Fitting a nanobody to a DUF3574 domain-containing protein

The site on this DUF3574 domain-containing protein from Planctomycetia poses a problem of mixed chemistry. Its loops set arginine, aspartate and serine beside leucine and phenylalanine, while the adjoining helices add lysine, glutamine and tryptophan. A binder has to cover the greasy groups without stranding the polar ones away from water. All structures here are models, and every statement about binding comes from computation, with no experiment behind it.

Target sequence: MKRKGRRRQSSERVVECSFFIPIRRDANLSDGLPHGSKAWEQLDKAVYDLFEGMTAAPGYHRGFYRDPDTGQRVDDESRQFIVAVPESRLDELRQVLADACGWFFQKCIYLSIAGQVEFVKKP

Starting nanobody, 116 residues: EVQLVESGGGQVETGGSLRLSCQASGSIDDIEGMAWFRQRPGKEREFVATINSEDGTTTYGSSVKGRFTISRDNAKSTVYLQMNSLKPEDTAVYYCYAVLFGSDSWGQGTQVTVSS

Backbone model:
């Protein structure tokens, strides 16, 4: 039976974190195709094992950029995830996202911690 | 892990055709997609074609679309690149590529030379 509340200090501040993962592998690192289910399952497992929950925002976030190899406009889409993280455990989230760069073939992952932006890179 | 072995490269005249093969071995059931890349002389490696392992969806680079066809034979764990209407600018080393969860694999490459 899971305990209600935190296993850490009861007064510890919990901050809202969000991160964005493109739905496709980076075309400069891999093939540019959508991820298989194993990558998404691994993310779900890693976040659940550490923080016992995560919210995926509905829909996808659309963006675009110029492909550095072809010069063509590339439209991309990302999923946004929101997780509540105790301040003392923010490095654990950073480590998951660093590993996720490998799972999702990304150069970095956009992470917002209470409105402060980081780009998490491979370890 | 997956090992990839390319074959079918060689020399051909402008307007000719070649068929490249890439045979996969090892953890082949874990492959999510296979692709061909090429490196032309003095250029960076560039995407040529890809095929999704589950649904067979294909995508092509703009310079080869309509001339090259990627296909697969699951019984032989082999992916093919049919190259038609070849041009001198198609001269390159062609690499097979496979993607799995969290890892990838490259072949050693096979030379294609298209003569005028």
């Amino acid at each position: 039976m899971k305990r209600k509340g935190r296993r850490r200090q009861s007064s510890e501040r919990v901050v809202e974190c969000s991160f964005f993962i493109p739905i496709r592998r980076d075309a400069n690192l891999s093939d540019g195709l959508p991820h298989g289910s194993k990558a998404w399952e691994q993310l779900d497992k890693a976040v659940y094992d550490l923080f016992e929950g995560m919210t995926a925002a509905p829909g996808y976030h659309r963006g675009f950029y110029r492909d550095p190899d072809t010069g063509q406009r590339v439209d991309d889409e990302s999923r946004q995830f929101i997780v509540a993280v105790p301040e003392s455990r923010l490095d654990e989230l950073r480590q998951v996202l660093a590993d996720a760069c490998g799972w999702f073939f990304q150069k970095c992952i956009y992470l917002s911690i209470a409105g402060q932006v980081e780009f998490v890179k491979k370890p | 892990e997956v090992q990839l072995v390319e074959s079918g490269g060689g020399q051909v005249e402008t307007g000719g055709s070649l068929r490249l093969s890439c045979q996969a071995s090892g953890s082949i059931d874990d492959i999510e997609g296979m692709a061909w890349f090429r490196q032309r002389p003095g250029k960076e490696r560039e995407f040529v074609a890809t095929i999704n392992s589950e649904d067979g969806t294909t995508t092509y680079g703009s310079s080869v679309k309509g001339r090259f066809t990627i296909s697969r034979d699951n019984a032989k764990s082999t992916v093919y690149l049919q190259m038609n209407s070849l041009k001198p600018e198609d001269t390159a080393v062609y690499y097979c590529y496979a993607v799995l969860f969290g890892s990838d694999s490259w072949g050693q490459g096979t030379q294609v030379t298209v003569s005028s």

Numbering runs sequentially along each chain and follows no antibody scheme. Every swap is in the nanobody, and each mutant is compared with the parent sequence, meaning the best design up to that point.

At the outset, the nanobody's CDR1 forms salt bridges from D30 to target K38 and from E32 to target R25. In CDR2, T50 rests against target L33. CDR3 supplies the remaining contacts, through Y97, V99, F101 and D104.

Y97F, in CDR3, is predicted to weaken binding greatly. The tyrosine lies against target S30 and hydrogen-bonds to it, whereas the phenylalanine mutant cannot be placed on the target with confidence. Only a hydroxyl has been removed, which suggests that this position needs a hydrogen-bonding group, though the uncertain model cannot confirm it. Y97 stays.

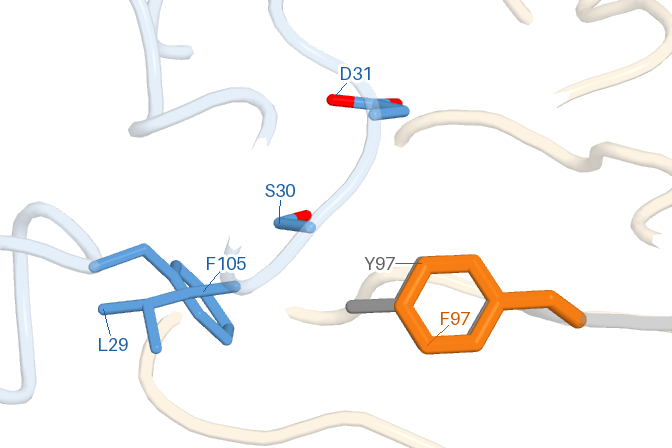
Y97F, laid onto the earlier design's pose, near target L29, S30, D31 and F105, with the old side chain gray, the new one orange and target residues blue. Each close-up shows one of several predicted models, with close polar atoms joined by dashes; the text counts only contacts that most of the models share.

With D104M, also in CDR3, computed binding goes up. The aspartate sits against target F105, and methionine keeps that contact while reaching target S30. A flexible, uncharged chain probably suits the aromatic neighbor better than a carboxylate, which is costly to shield from water. Elsewhere, nanobody E32 gains a hydrogen bond to the backbone of target S37, framework F37 replaces T50 against target L33, and Y97 trades its bond to target S30 for one to R25. This mutant becomes the parent sequence.

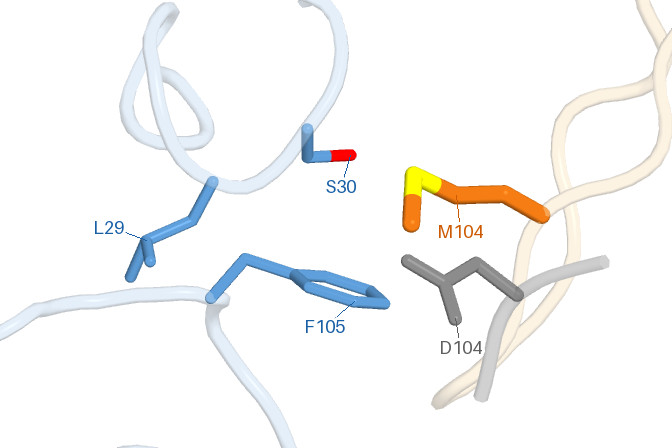
D104M with target L29, S30 and F105.

The CDR3 swap V99G is expected to reduce affinity sharply. In this parent the valine only grazes target R25 and L33, yet the glycine mutant yields no reliable model of the complex. Such light contacts do not explain the loss; valine may help hold a loop shape that glycine lets slacken. The swap is dropped.

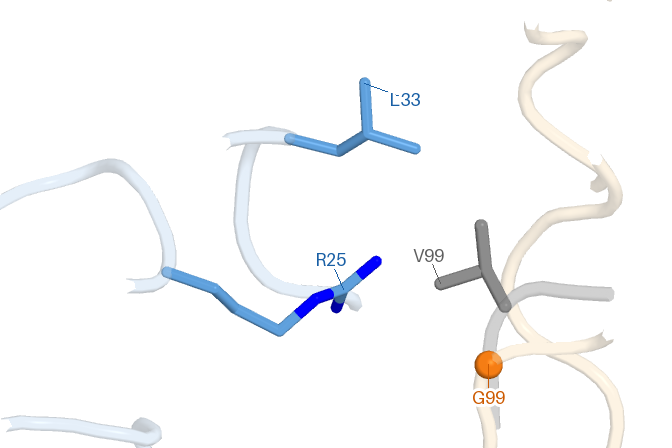
V99G with target R25 and L33.

For S103T, in CDR3, computed binding goes down steeply. Serine brushes target R25 and F105, and threonine brushes only F105. The nanobody settles differently, and its E32 loses contact with target G36 along with hydrogen bonds to the backbone of S37 and K38. The added methyl, branching next to the main chain, may be hard to fit in this loop. Serine is kept.

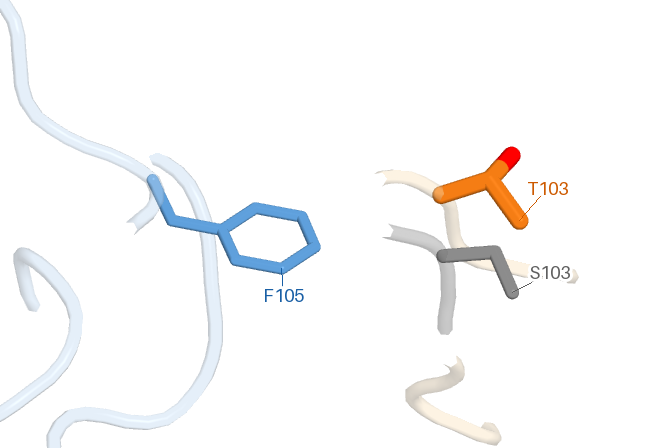
S103T with target F105.

G102M, one step back along CDR3, is predicted to strengthen binding. The nanobody's glycine hardly meets the target's G102 and F105, but methionine nestles against the target's helical G102 and W103. A helix glycine leaves room for a visiting side chain, and the adjacent indole offers nonpolar surface, so methionine plausibly fills an empty space. Target R25 also loses its bond to nanobody Y97 and gains one to the backbone of nanobody S103. The parent sequence now carries M102 and M104.

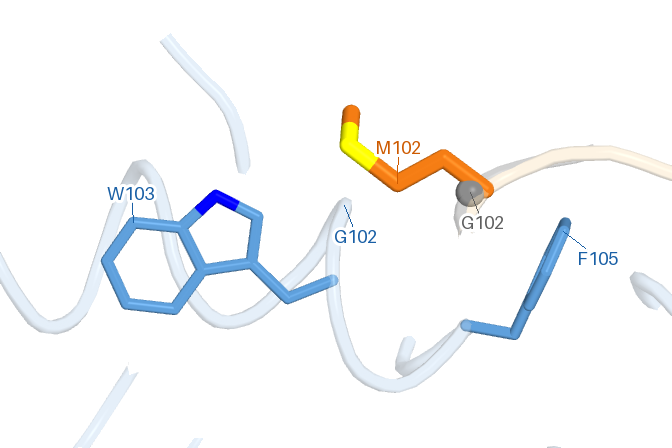
G102M with the target's G102, W103 and F105.

F101L, in the middle of CDR3, is expected to reduce affinity by a wide margin. Phenylalanine spans target K38, A39, Q42 and W103, while leucine holds all but K38. The salt bridge from nanobody D30 to that lysine disappears too, and new polar contacts from CDR1 evidently do not compensate. The broad ring seems to cover the lysine's hydrocarbon stem as leucine cannot. F101 remains.

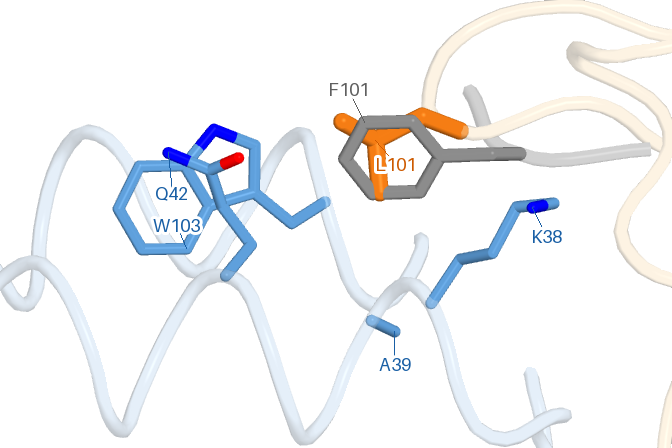
F101L with target K38, A39, Q42 and W103.

In CDR2, E54D leaves computed binding about the same. Glutamate hydrogen-bonds to target S37, and the shorter aspartate only just reaches that residue. The bond appears to be worth little, perhaps because water can replace it. The parent sequence keeps E54.

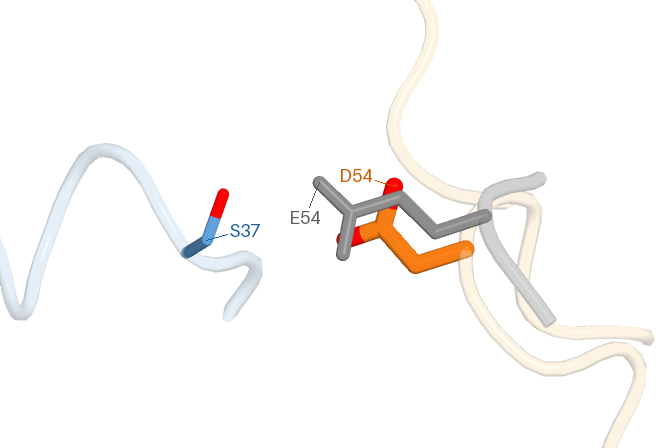
E54D with target S37.

V99G, now made in the parent with both methionines, is predicted to weaken binding severely. Valine's light touch on target R25 and L33 gives way to an equally faint one on R25 and D31. The clearer change is at nanobody E32, which leaves target K38 and the S37 backbone for a salt bridge with R25. The valine's value may therefore lie in positioning other residues, and it stays.

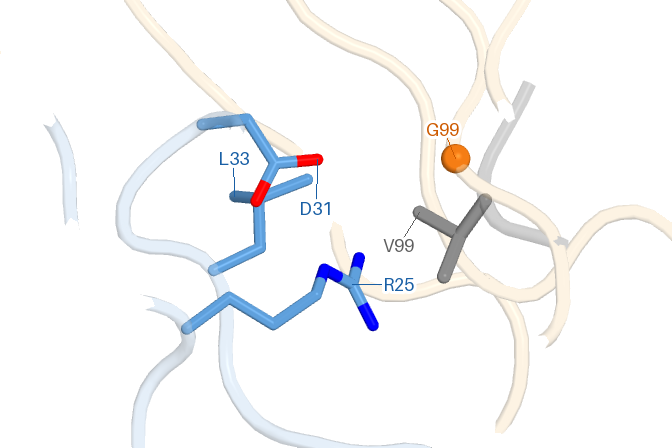
V99G with target R25, D31 and L33.

With V99D at the same position, computed binding goes far down. In place of valine's marginal contacts with target R25 and L33, aspartate lies against target Y60 and hydrogen-bonds to it in an altered pose. Nanobody F101 leaves target W103, M104 leaves target F105, and the S103 backbone releases target R25. A charge seems unwelcome in the valine's spot, and the new bond comes at the expense of the existing fit. The mutant is set aside.

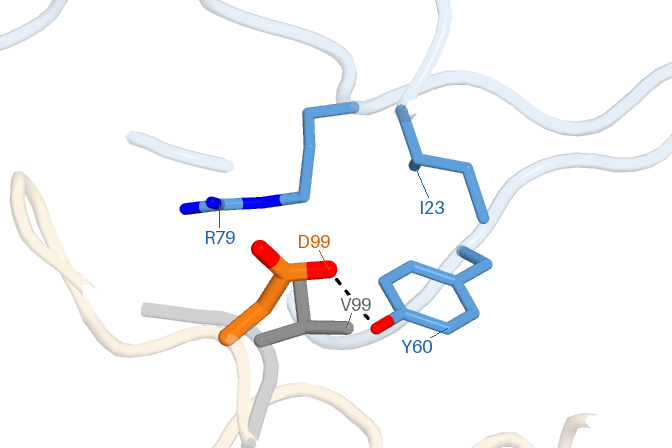
V99D, with the old binder laid onto the new pose, near target I23, Y60 and R79.

M104D, which restores the starting residue, is expected to reduce affinity strongly. Methionine's contacts with target S30 and F105 dwindle to a graze of L29 and F105. The nanobody moves, and its E32 gives up the backbone of target S37 and K38 for R25. Having M102 evidently does not make up for a carboxylate here, so M104 is retained.

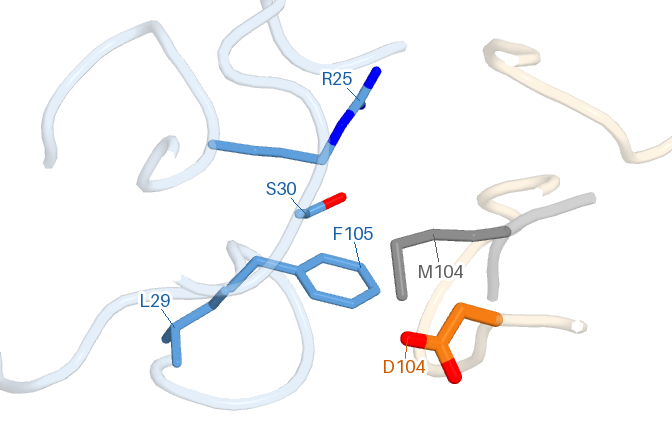
M104D with target R25, L29, S30 and F105.

Computed binding goes down heavily with F101G. The ring's coverage of target K38, A39, Q42 and W103 shrinks to glancing contact with K38, W103 and F105. The complex rearranges, and nanobody E32 again loses its bonds to the backbone of target S37 and K38. The ring likely anchors CDR3 on the helices, and the parent sequence keeps it.

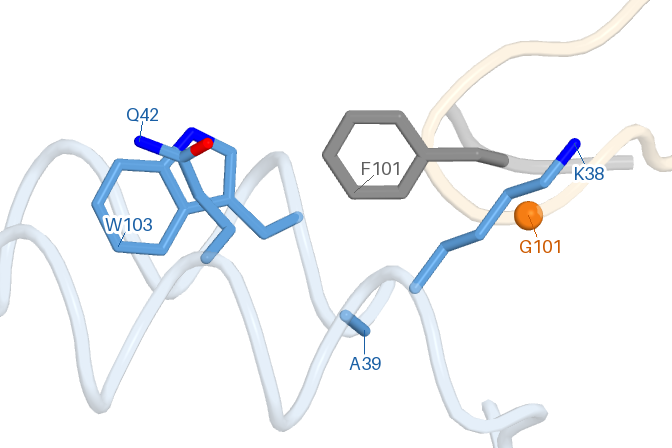
F101G with target K38, A39, Q42 and W103.

Y97H is expected to enhance affinity. By this stage the tyrosine hydrogen-bonds to target D31 and rests against both D31 and L33. Histidine keeps the bond and the D31 contact but lets go of L33, while nanobody M104 moves from target F105 to D31. A compact ring that can donate a hydrogen bond may fit the aspartate better, consistent with the poor prediction for phenylalanine, which has no such donor. H97 joins the parent sequence.

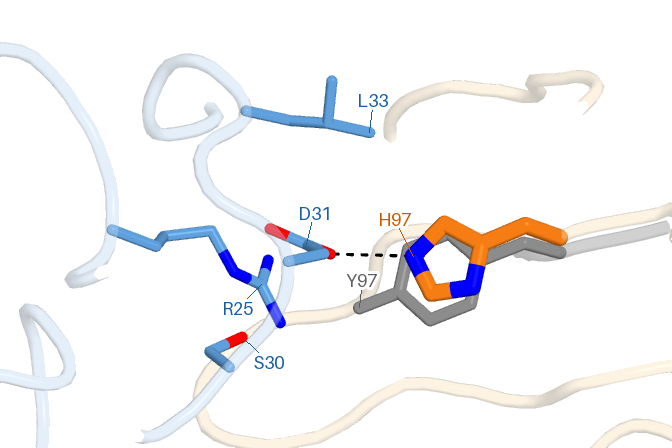
Y97H with target R25, S30, D31 and L33.

V99W is predicted to weaken binding. Valine now sits firmly against target L33, and tryptophan adds contact with R25. However, the backbones of nanobody L100 and S103 lose their hydrogen bonds to that arginine, and M104 parts from target D31. The bulky indole probably crowds R25 away from its partners. Taken with glycine and aspartate, this points to a modest hydrophobic side chain, and V99 stays.

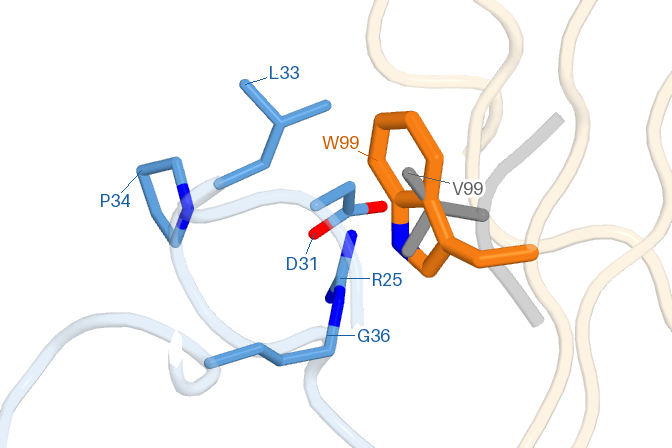
V99W with target R25, D31, L33, P34 and G36.

On reverting the nanobody with M102G, computed binding goes down substantially. Snug contact with the target's G102 and W103 fades to a light touch on those residues and F105. Nanobody L100 loses its backbone bond to target R25, and framework F37 leaves target L33. This supports the idea that methionine fills useful space, and it is kept.

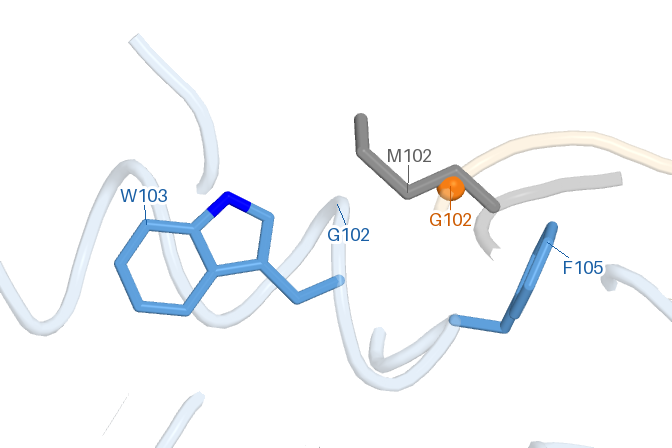
M102G with the target's G102, W103 and F105.

L100V, in CDR3, is predicted to leave binding essentially unchanged. Both residues hydrogen-bond to target R25 through the main chain, which likely explains why the side chain matters little. The parent sequence continues with leucine.

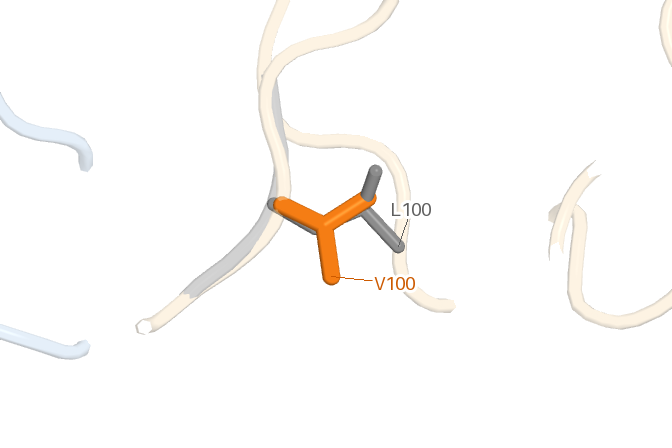
L100V, with no target residue close enough to be drawn.

M104E is expected to reduce affinity drastically. Methionine lies along target S30 and D31, whereas glutamate makes a hydrogen bond to S30 without that packing. Nanobody E32 also loses its hold on target S37 and K38. Glutamate is close to methionine in length, so charge is the likelier fault, especially near target D31 and given the result with aspartate. M104 stays.

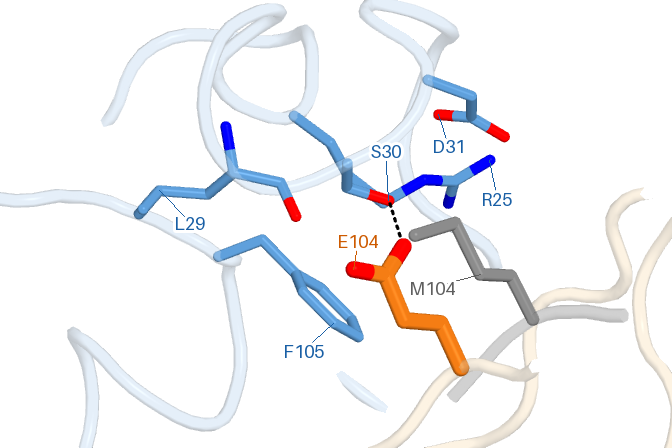
M104E with target R25, L29, S30, D31 and F105.

F101I is predicted to weaken binding markedly. Phenylalanine covers target K38, A39, Q42 and W103, but the isoleucine mutant has no trustworthy placement, so its contacts cannot be read. Together with leucine, it suggests that hydrophobicity alone cannot stand in for the flat ring. The swap is not carried forward.

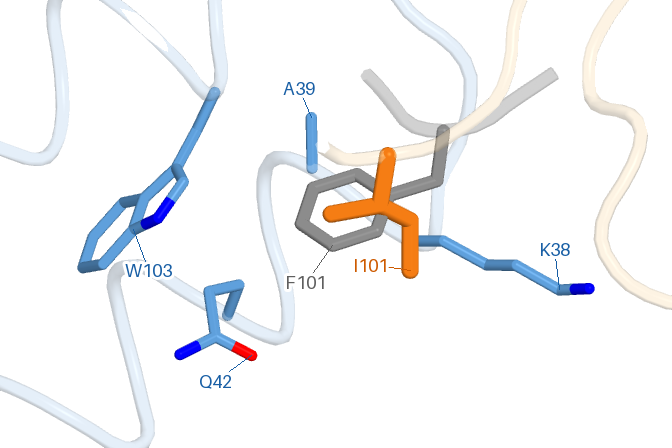
F101I with target K38, A39, Q42 and W103.

The best design overall combines Y97H, G102M and D104M. Its predicted binding is far stronger than that of the starting nanobody, and its interface is modelled with confidence.

Final sequence: EVQLVESGGGQVETGGSLRLSCQASGSIDDIEGMAWFRQRPGKEREFVATINSEDGTTTYGSSVKGRFTISRDNAKSTVYLQMNSLKPEDTAVYYCHAVLFMSMSWGQGTQVTVSS

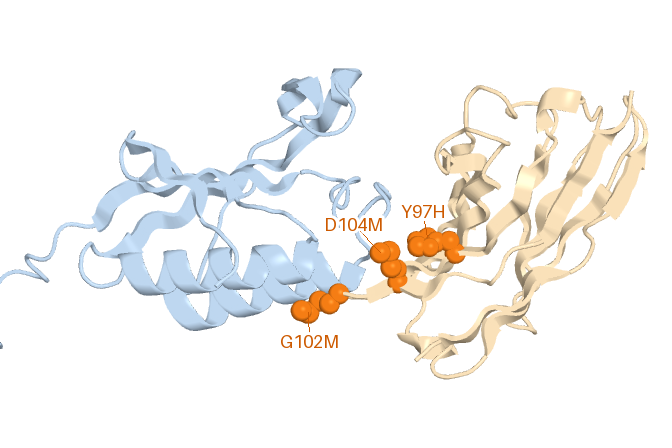
The whole final complex, with the target pale blue, the nanobody pale orange and the side chains that differ from the start as orange spheres.

For this target, the predictions favor a CDR3 that covers the helices with nonpolar side chains and meets the loop with hydrogen bonds. On the helices, they favor phenylalanine at nanobody position 101, across target K38, A39, Q42 and W103, and methionine at 102, against the target's G102 and W103. On the loop, they favor histidine at 97 bonded to target D31, methionine at 104 along target S30 and D31, and valine at 99 beside target L33. Serine is preferred to threonine at 103, whose backbone shares target R25 with that of position 100.

Around this core, nanobody D30 pairs with target K38, E32 bonds to the backbone of target S37 and K38, and framework F37 and F47 cover target L33. These positions are not swapped, though many poorly scoring mutants disturb E32. Positions 54 and 100 tolerate the conservative changes tried. The predictions argue against acids at 99 and 104, glycine at 99, 101 and 102, tryptophan at 99, leucine or isoleucine at 101, and a ring at 97 that cannot donate a hydrogen bond.